Stepwise mutation of a minibinder against a Paracoccaceae cupin domain-containing protein

Target sequence: MDKPADAAPGASDPVTPGSGIVSRPAPERVVEGDPVFTTWEISEIPAATGFWSGTPGAHRMARDRRTWEQFLLLEGEIELTPEGGATVRHGAGAAVTIPAGFTGIWRTLSPVRKYDVTLAL

Starting binder sequence: SELEKELEKVESKEDLKKYAKVLEKKVKELEKKAKEKEKKGMKKKEADKILYNSPPYVAYKFLTQLIKDELSLFSDEQIKQLKEALAHTFKAF

Predicted starting complex, target first:
Amino acid sequence: MDKPADAAPGASDPVTPGSGIVSRPAPERVVEGDPVFTTWEISEIPAATGFWSGTPGAHRMARDRRTWEQFLLLEGEIELTPEGGATVRHGAGAAVTIPAGFTGIWRTLSPVRKYDVTLAL
Amino acid sequence: SELEKELEKVESKEDLKKYAKVLEKKVKELEKKAKEKEKKGMKKKEADKILYNSPPYVAYKFLTQLIKDELSLFSDEQIKQLKEALAHTFKAF
């Protein structure tokens, strides 16, 4: 079923349960701005899936050595800068892997929404 | 759906590669439909949004990226986890 009474024709959004859980990176991890995250968890173990959104800003990531994620950018643009590596820009339509143990900087350049799958390796 | 029934048959890394080809066929159909919508006047950004939110497209993008970069990291037991994640894609969208 298409979205009710929106001004724009045609497009369907995915089902997003509830209002989501709002969070922010720990203050010491903030690199730029005041990024605000919203997480919708759809399933859990053995594979966590869900939606996530983020507002513009940048923060440091330090993923657990067993936490692996793939996501599809549904809207927006980001940059990922692995520690010691080059910055890579991704836009809507991109499928991106965050390898287990990733350390680096996530930068949200415009409001982002993604669908993600997270596994413990 | 027929794609979900085919997914239930996946048990190995090789089955995942075969399933990616099943998804590719459906994705090509969806991409064609998106282009037809653009020809009929839909803005490209709007047509892309519909495509990106289609379950076969999402599943295909995840699976092909997984095969390209990360499949060697997973044991056969973890294939069951990936199968479930792909199945959830069909329910999330």

The site on this cupin domain lay mostly on β-strands. Target Phe51, Leu72, Leu74, Tyr115 and Val117 formed a largely hydrophobic surface, continued by Trp68, Leu119 and Leu121. The 93-residue binder covered it with helices 4 and 5 and adjoining loops, while helix 3 supplied a salt bridge from Lys49 to target Glu75. All structures and effects on binding described here were predicted by a model, not measured in the laboratory. Each round was compared with the template, the best design up to that point.

Round 1 introduced A85Q in helix 5, where binder Ala85 rested against target Val117. The variant underperformed in silico and could not be placed reliably on the target. A longer, polar side chain probably fitted poorly where a methyl group had met a hydrophobic strand.

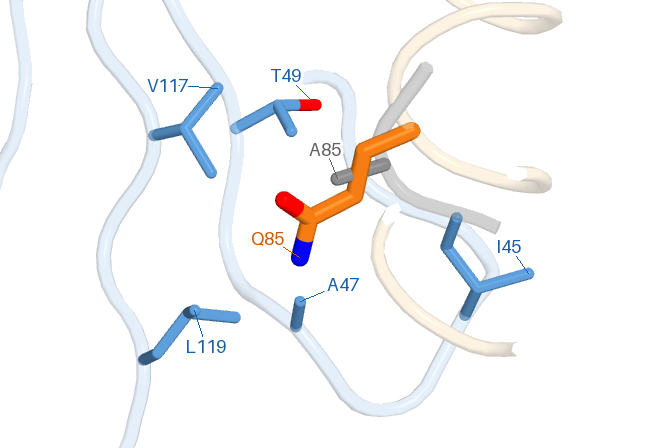
A85Q near target Thr49, Val117 and Leu119, with the old side chain gray, the new one orange and target residues blue. Here and below, any dashes link polar atoms that lie close in one sampled model; the text counts only contacts that most of the models share.

In round 2, E84M replaced a helix 5 glutamate that lay against target Pro46. The calculation was indifferent to the change. Methionine kept the proline contact, while binder Asp69 gained a hydrogen bond to target Thr97 and binder Glu70 left Trp68 and Thr97. The charge at position 84 seemed dispensable.

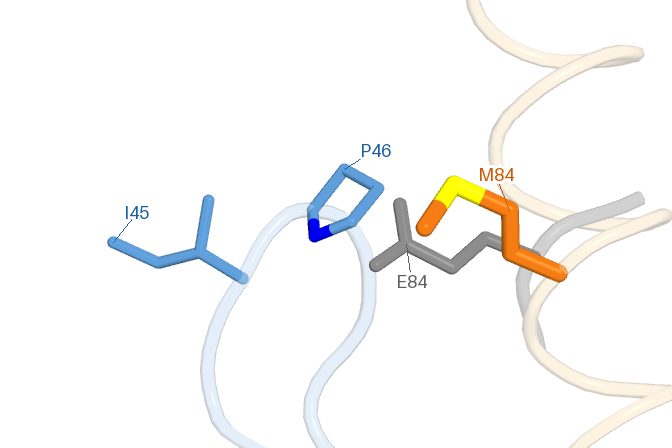
E84M beside target Ile45 and Pro46.

Round 3 tested F93W at the binder's C-terminus, where phenylalanine nestled among target Phe51, Leu74 and Tyr115. This was predicted to destabilize the complex severely. No dependable binding mode emerged, perhaps because the larger indole did not fit between those residues.

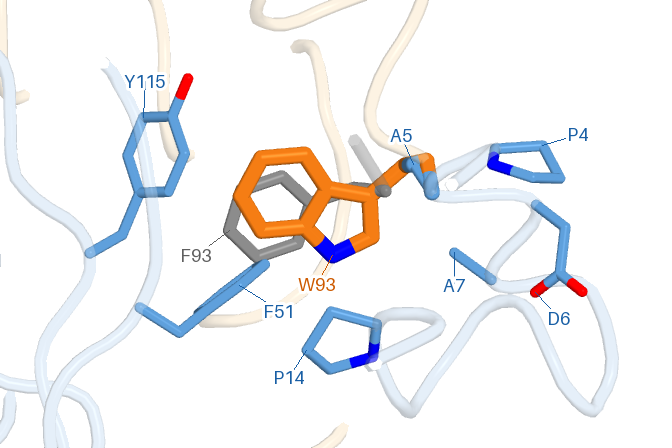
F93W with target Pro14, Phe51 and Tyr115.

Round 4 returned to binder Glu84, the neighbor of target Pro46, with E84S. The variant and the template were about level in silico. Serine still touched the proline, and binder Tyr57 picked up a contact with target Leu72. Since acidic, hydrophobic and small polar residues all served, position 84 probably contributed little.

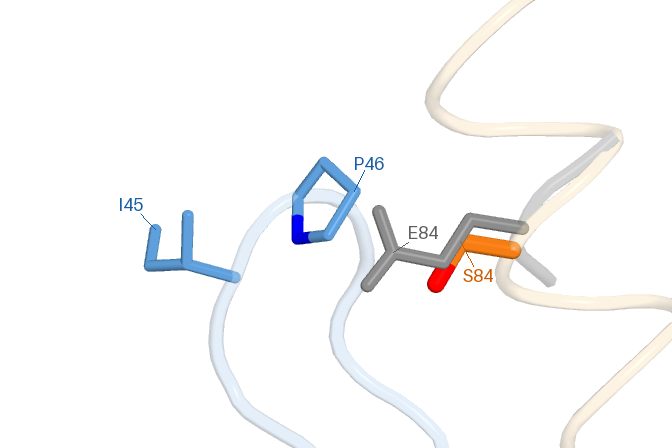
E84S beside target Ile45 and Pro46.

Round 5 combined F74R and F93Y. Binder Phe74, in the loop between helices 4 and 5, had covered target Trp68, Leu119 and Leu121, and Phe93 had met Phe51, Leu74 and Tyr115. The calculation strongly disfavored the pair and left its placement uncertain. Both mutations brought polar groups to hydrophobic patches, so either could have been responsible.

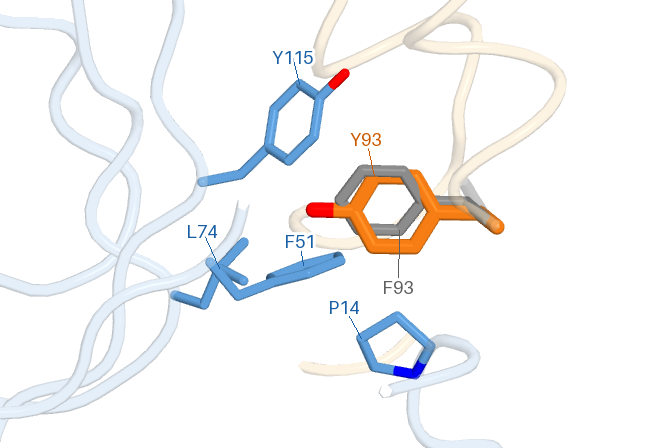
F93Y, overlaid on the template's pose, with target Phe51, Leu74 and Tyr115.

In round 6, L73S accompanied F93W. Binder Leu73, a loop residue, had no consistent partner on the target, whereas Phe93 sat against Phe51, Leu74 and Tyr115. The variant underperformed in silico, though less sharply than F93W alone. Its pose was again unreliable. Tryptophan remained the likely liability, and the contacts offered no explanation for the milder loss.

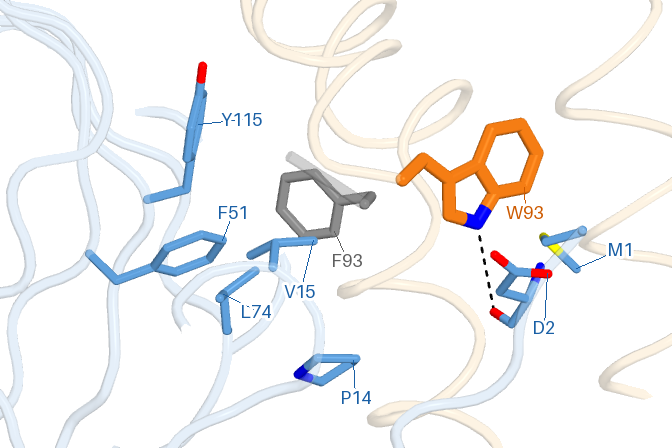
F93W with target Phe51, Leu74 and Tyr115.

Round 7 paired F62T with L73F. Binder Leu73 had no lasting target contact, but Phe62 in helix 4 reached Gln70, Phe71, Leu72, Tyr115 and Val117 at the center of the site. A large destabilization of the complex was predicted, and the model settled on no clear arrangement. Threonine may have left that central space underfilled, although its effect was not separated from that of L73F.

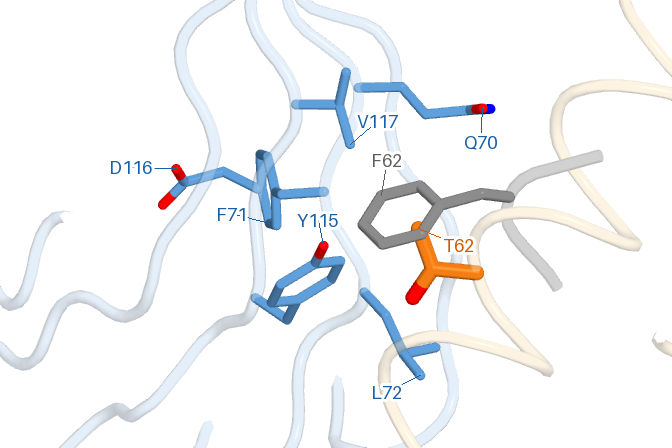
F62T with target Gln70, Phe71, Leu72, Tyr115 and Val117.

The mutation in round 8 was V58T, at a helix 4 valine wedged against target Leu72 and Tyr115. It was heavily disfavored by the calculation, and the binder's position became uncertain. Threonine is nearly the same shape as valine, so the likely cost was burying a hydroxyl where a methyl group had been.

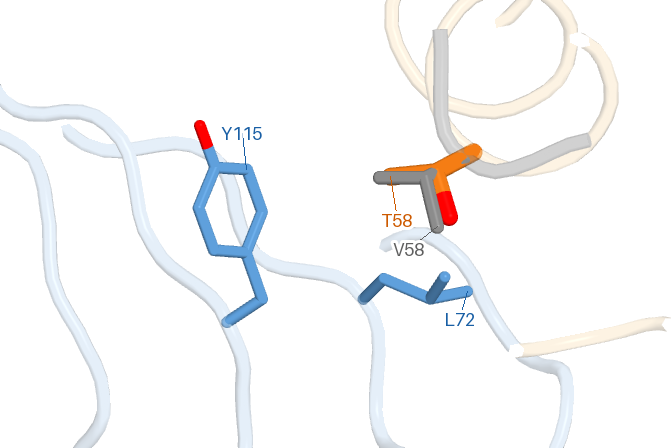
V58T with target Leu72 and Tyr115.

Round 9 made H88V in helix 5, where binder His88 touched target Ser43 and hydrogen-bonded to it. The variant outperformed the template in silico. Valine gave up Ser43 and leaned on target Ile42 instead, suggesting that a compact nonpolar contact was worth more here than a hydrogen bond at the rim of the site. H88V was carried forward in the new template.

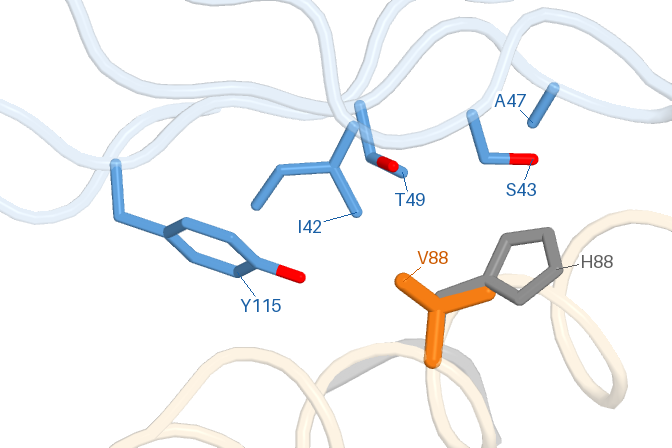
H88V with target Ile42, Ser43 and Tyr115.

Round 10 brought together Y57F and F74L. Binder Tyr57 in helix 4 touched target Leu72, and Phe74 lay over Trp68, Leu119 and Leu121. The combination was predicted to destabilize the complex. Phe57 retained its contact and binder Gln81 gained a hydrogen bond to the backbone of target Ala120, but binder Leu74 no longer held the target consistently. The shorter reach of leucine was the more plausible cause, though neither mutation was tested alone.

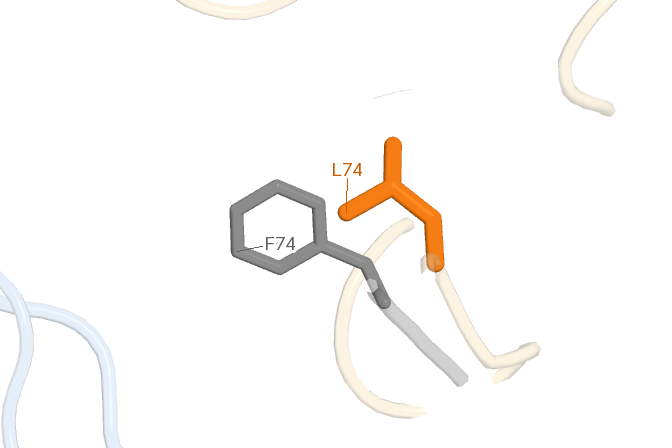
F74L, with the template overlaid on the variant's pose and no target residue near enough to draw.

Round 11 tested Q65M with V88L. Binder Gln65 in helix 4 had contacted target Gln70 and Ala95, and Val88 had contacted Ile42. This variant underperformed by a wide margin in silico and lacked a trustworthy pose. Leucine may have crowded position 88, or methionine may have suited the polar Gln70 less well; the round could not distinguish these.

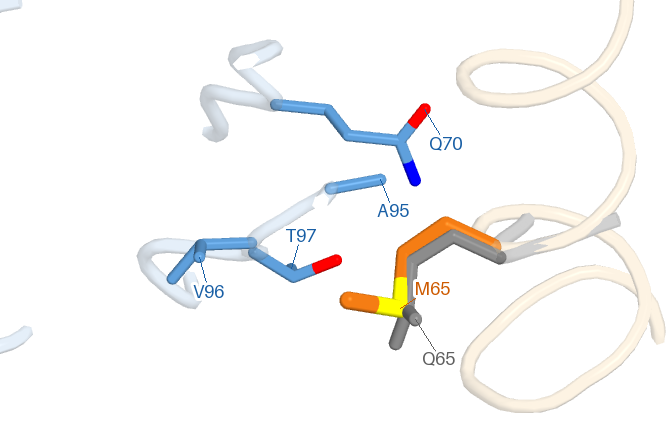
Q65M, overlaid on the template's pose, with target Gln70, Ala95 and Thr97.

In round 12, S54Q altered a binder loop residue with no regular target contact. Predicted binding was essentially unchanged. Glutamine likewise stayed clear of the target, as expected for a position outside the interface, and the template kept serine.

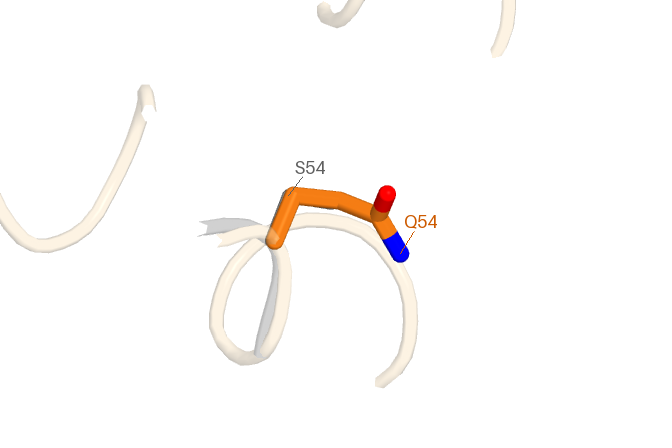
S54Q, with the template overlaid on the variant's pose and no target residue within drawing range.

Round 13 introduced Y52W in helix 3, where binder Tyr52 lay over target Ala92 and Gly93. The calculation disfavored it. Tryptophan touched the same residues, so the larger ring found no new partner, but the contacts did not otherwise account for the loss.

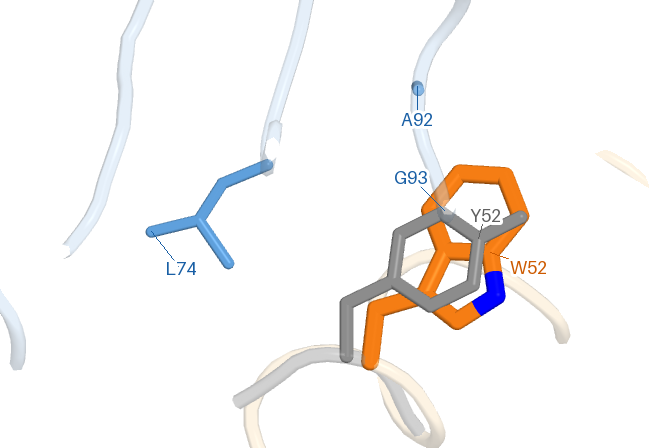
Y52W with target Leu74, Ala92 and Gly93.

Round 14 changed two helix 5 glutamines through Q78F and Q81L. Binder Gln78 had only grazed target Ala120 and Leu121, and Gln81 had rested on Pro46. Together the mutations underperformed in silico. Leu81 kept the proline contact and Phe78 settled on target Leu119 and Leu121, but binder Phe74 lost both of those residues and Trp68. The new ring appeared to displace an existing anchor, although Q81L may also have contributed.

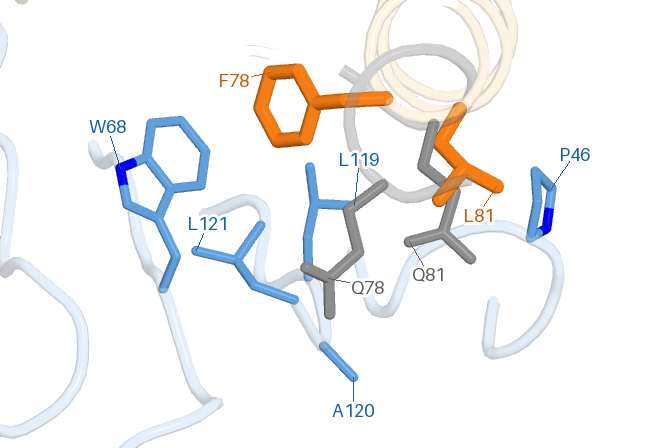
Q78F and Q81L with target Pro46, Trp68, Leu119 and Leu121.

Round 15 combined T89A and A92K near the end of helix 5. Binder Thr89 touched and hydrogen-bonded to target Tyr115, while Ala92 fitted against Phe51 and Tyr115. The prediction was a marked destabilization of the complex. Ala89 still met Tyr115 but without the hydrogen bond, and Lys92 merely brushed Ile42. The binder shifted, pulling its Leu82 off target Leu119 and its Ala85 off Val117. The missing hydroxyl, the long charged side chain in a tight aromatic site, or both probably unseated the helix.

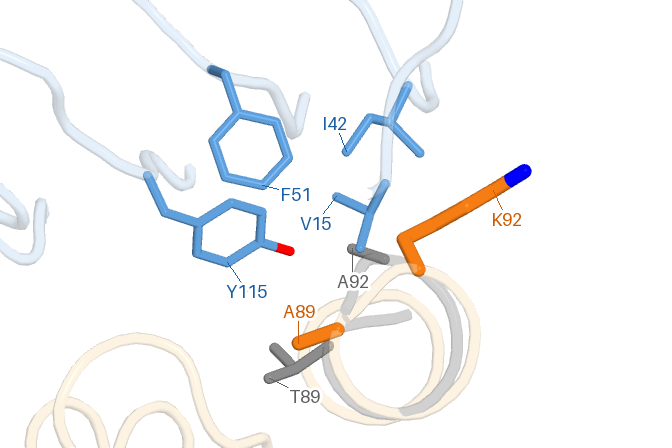
T89A and A92K with target Ile42, Phe51 and Tyr115.

Round 16 paired Y52R with F62L. Binder Tyr52 had covered target Ala92 and Gly93, and Phe62 had contacted Gln70, Phe71, Leu72, Tyr115 and Val117. The calculation strongly favored this variant. Arg52 kept the tyrosine's contacts and added a hydrogen bond to the backbone of target Leu74. Leu62 kept all its partners but Val117 and formed a backbone hydrogen bond to target Gln70, which binder Gln65 no longer touched. Arginine's flexible hydrogen-bond donor may have suited the edge of the site, and leucine may have let helix 4 sit closer while remaining hydrophobic. Their shares of the gain were unknown, and both entered the template.

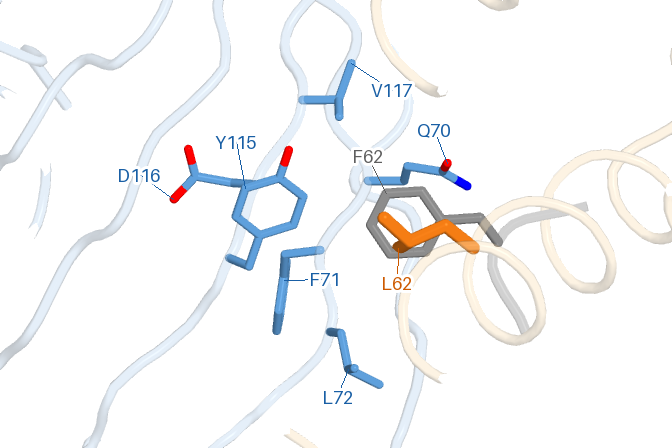
F62L with target Gln70, Phe71, Leu72, Tyr115 and Val117.

Round 17 tested F93L at the terminal binder phenylalanine, still set among target Phe51, Leu74 and Tyr115. The variant underperformed greatly in silico, with no reliable placement. Alongside the tryptophan and tyrosine variants, this suggested that the site needed the size and flat, nonpolar ring of phenylalanine.

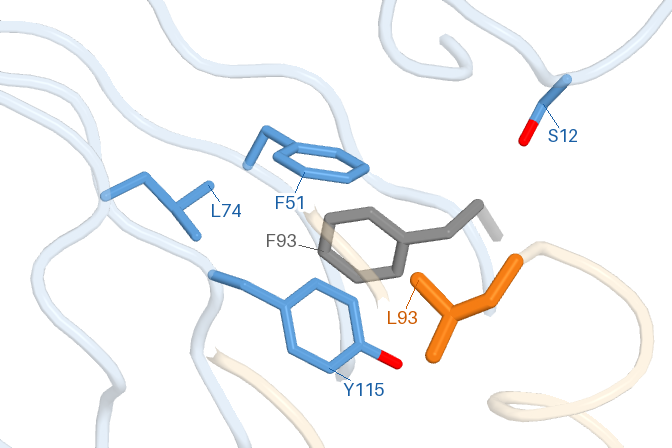
F93L, overlaid on the template's pose, with target Phe51, Leu74 and Tyr115.

The best design overall was the round 16 template, carrying Y52R, F62L and H88V. It far outperformed the starting binder in silico, and its interface was modelled with confidence.

Final binder sequence: SELEKELEKVESKEDLKKYAKVLEKKVKELEKKAKEKEKKGMKKKEADKILRNSPPYVAYKLLTQLIKDELSLFSDEQIKQLKEALAVTFKAF

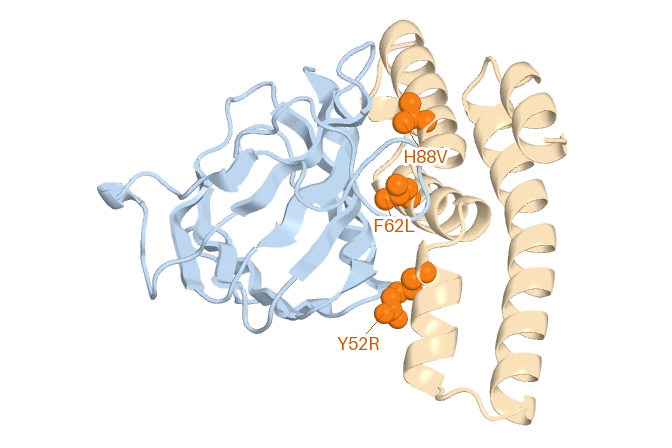
The final complex, with the target pale blue, the binder pale orange and side chains that differ from the start as orange spheres.

The predictions favored a closely fitted hydrophobic core, with binder Val58 and Leu62 on target Leu72 and Tyr115, Phe93 among Phe51, Leu74 and Tyr115, and Phe74 over Trp68, Leu119 and Leu121. Along helix 5 they favored small residues: Ala85 on target Val117, Val88 on Ile42, Ala92 on Phe51 and Tyr115, and Thr89 hydrogen-bonded to Tyr115. Long basic side chains suited the rim, where binder Lys49 paired with target Glu75, and Arg52 and Lys61 bonded to the backbones of Leu74 and Gly93. Binder positions 54 and 84 tolerated the changes tried. The calculation disfavored a polar group at 58, glutamine at 85, tryptophan at 52 and every replacement tried for Phe93. On the weaker evidence of paired mutations, it also argued against threonine at 62, lysine at 92, and replacing Phe74 or crowding it from position 78.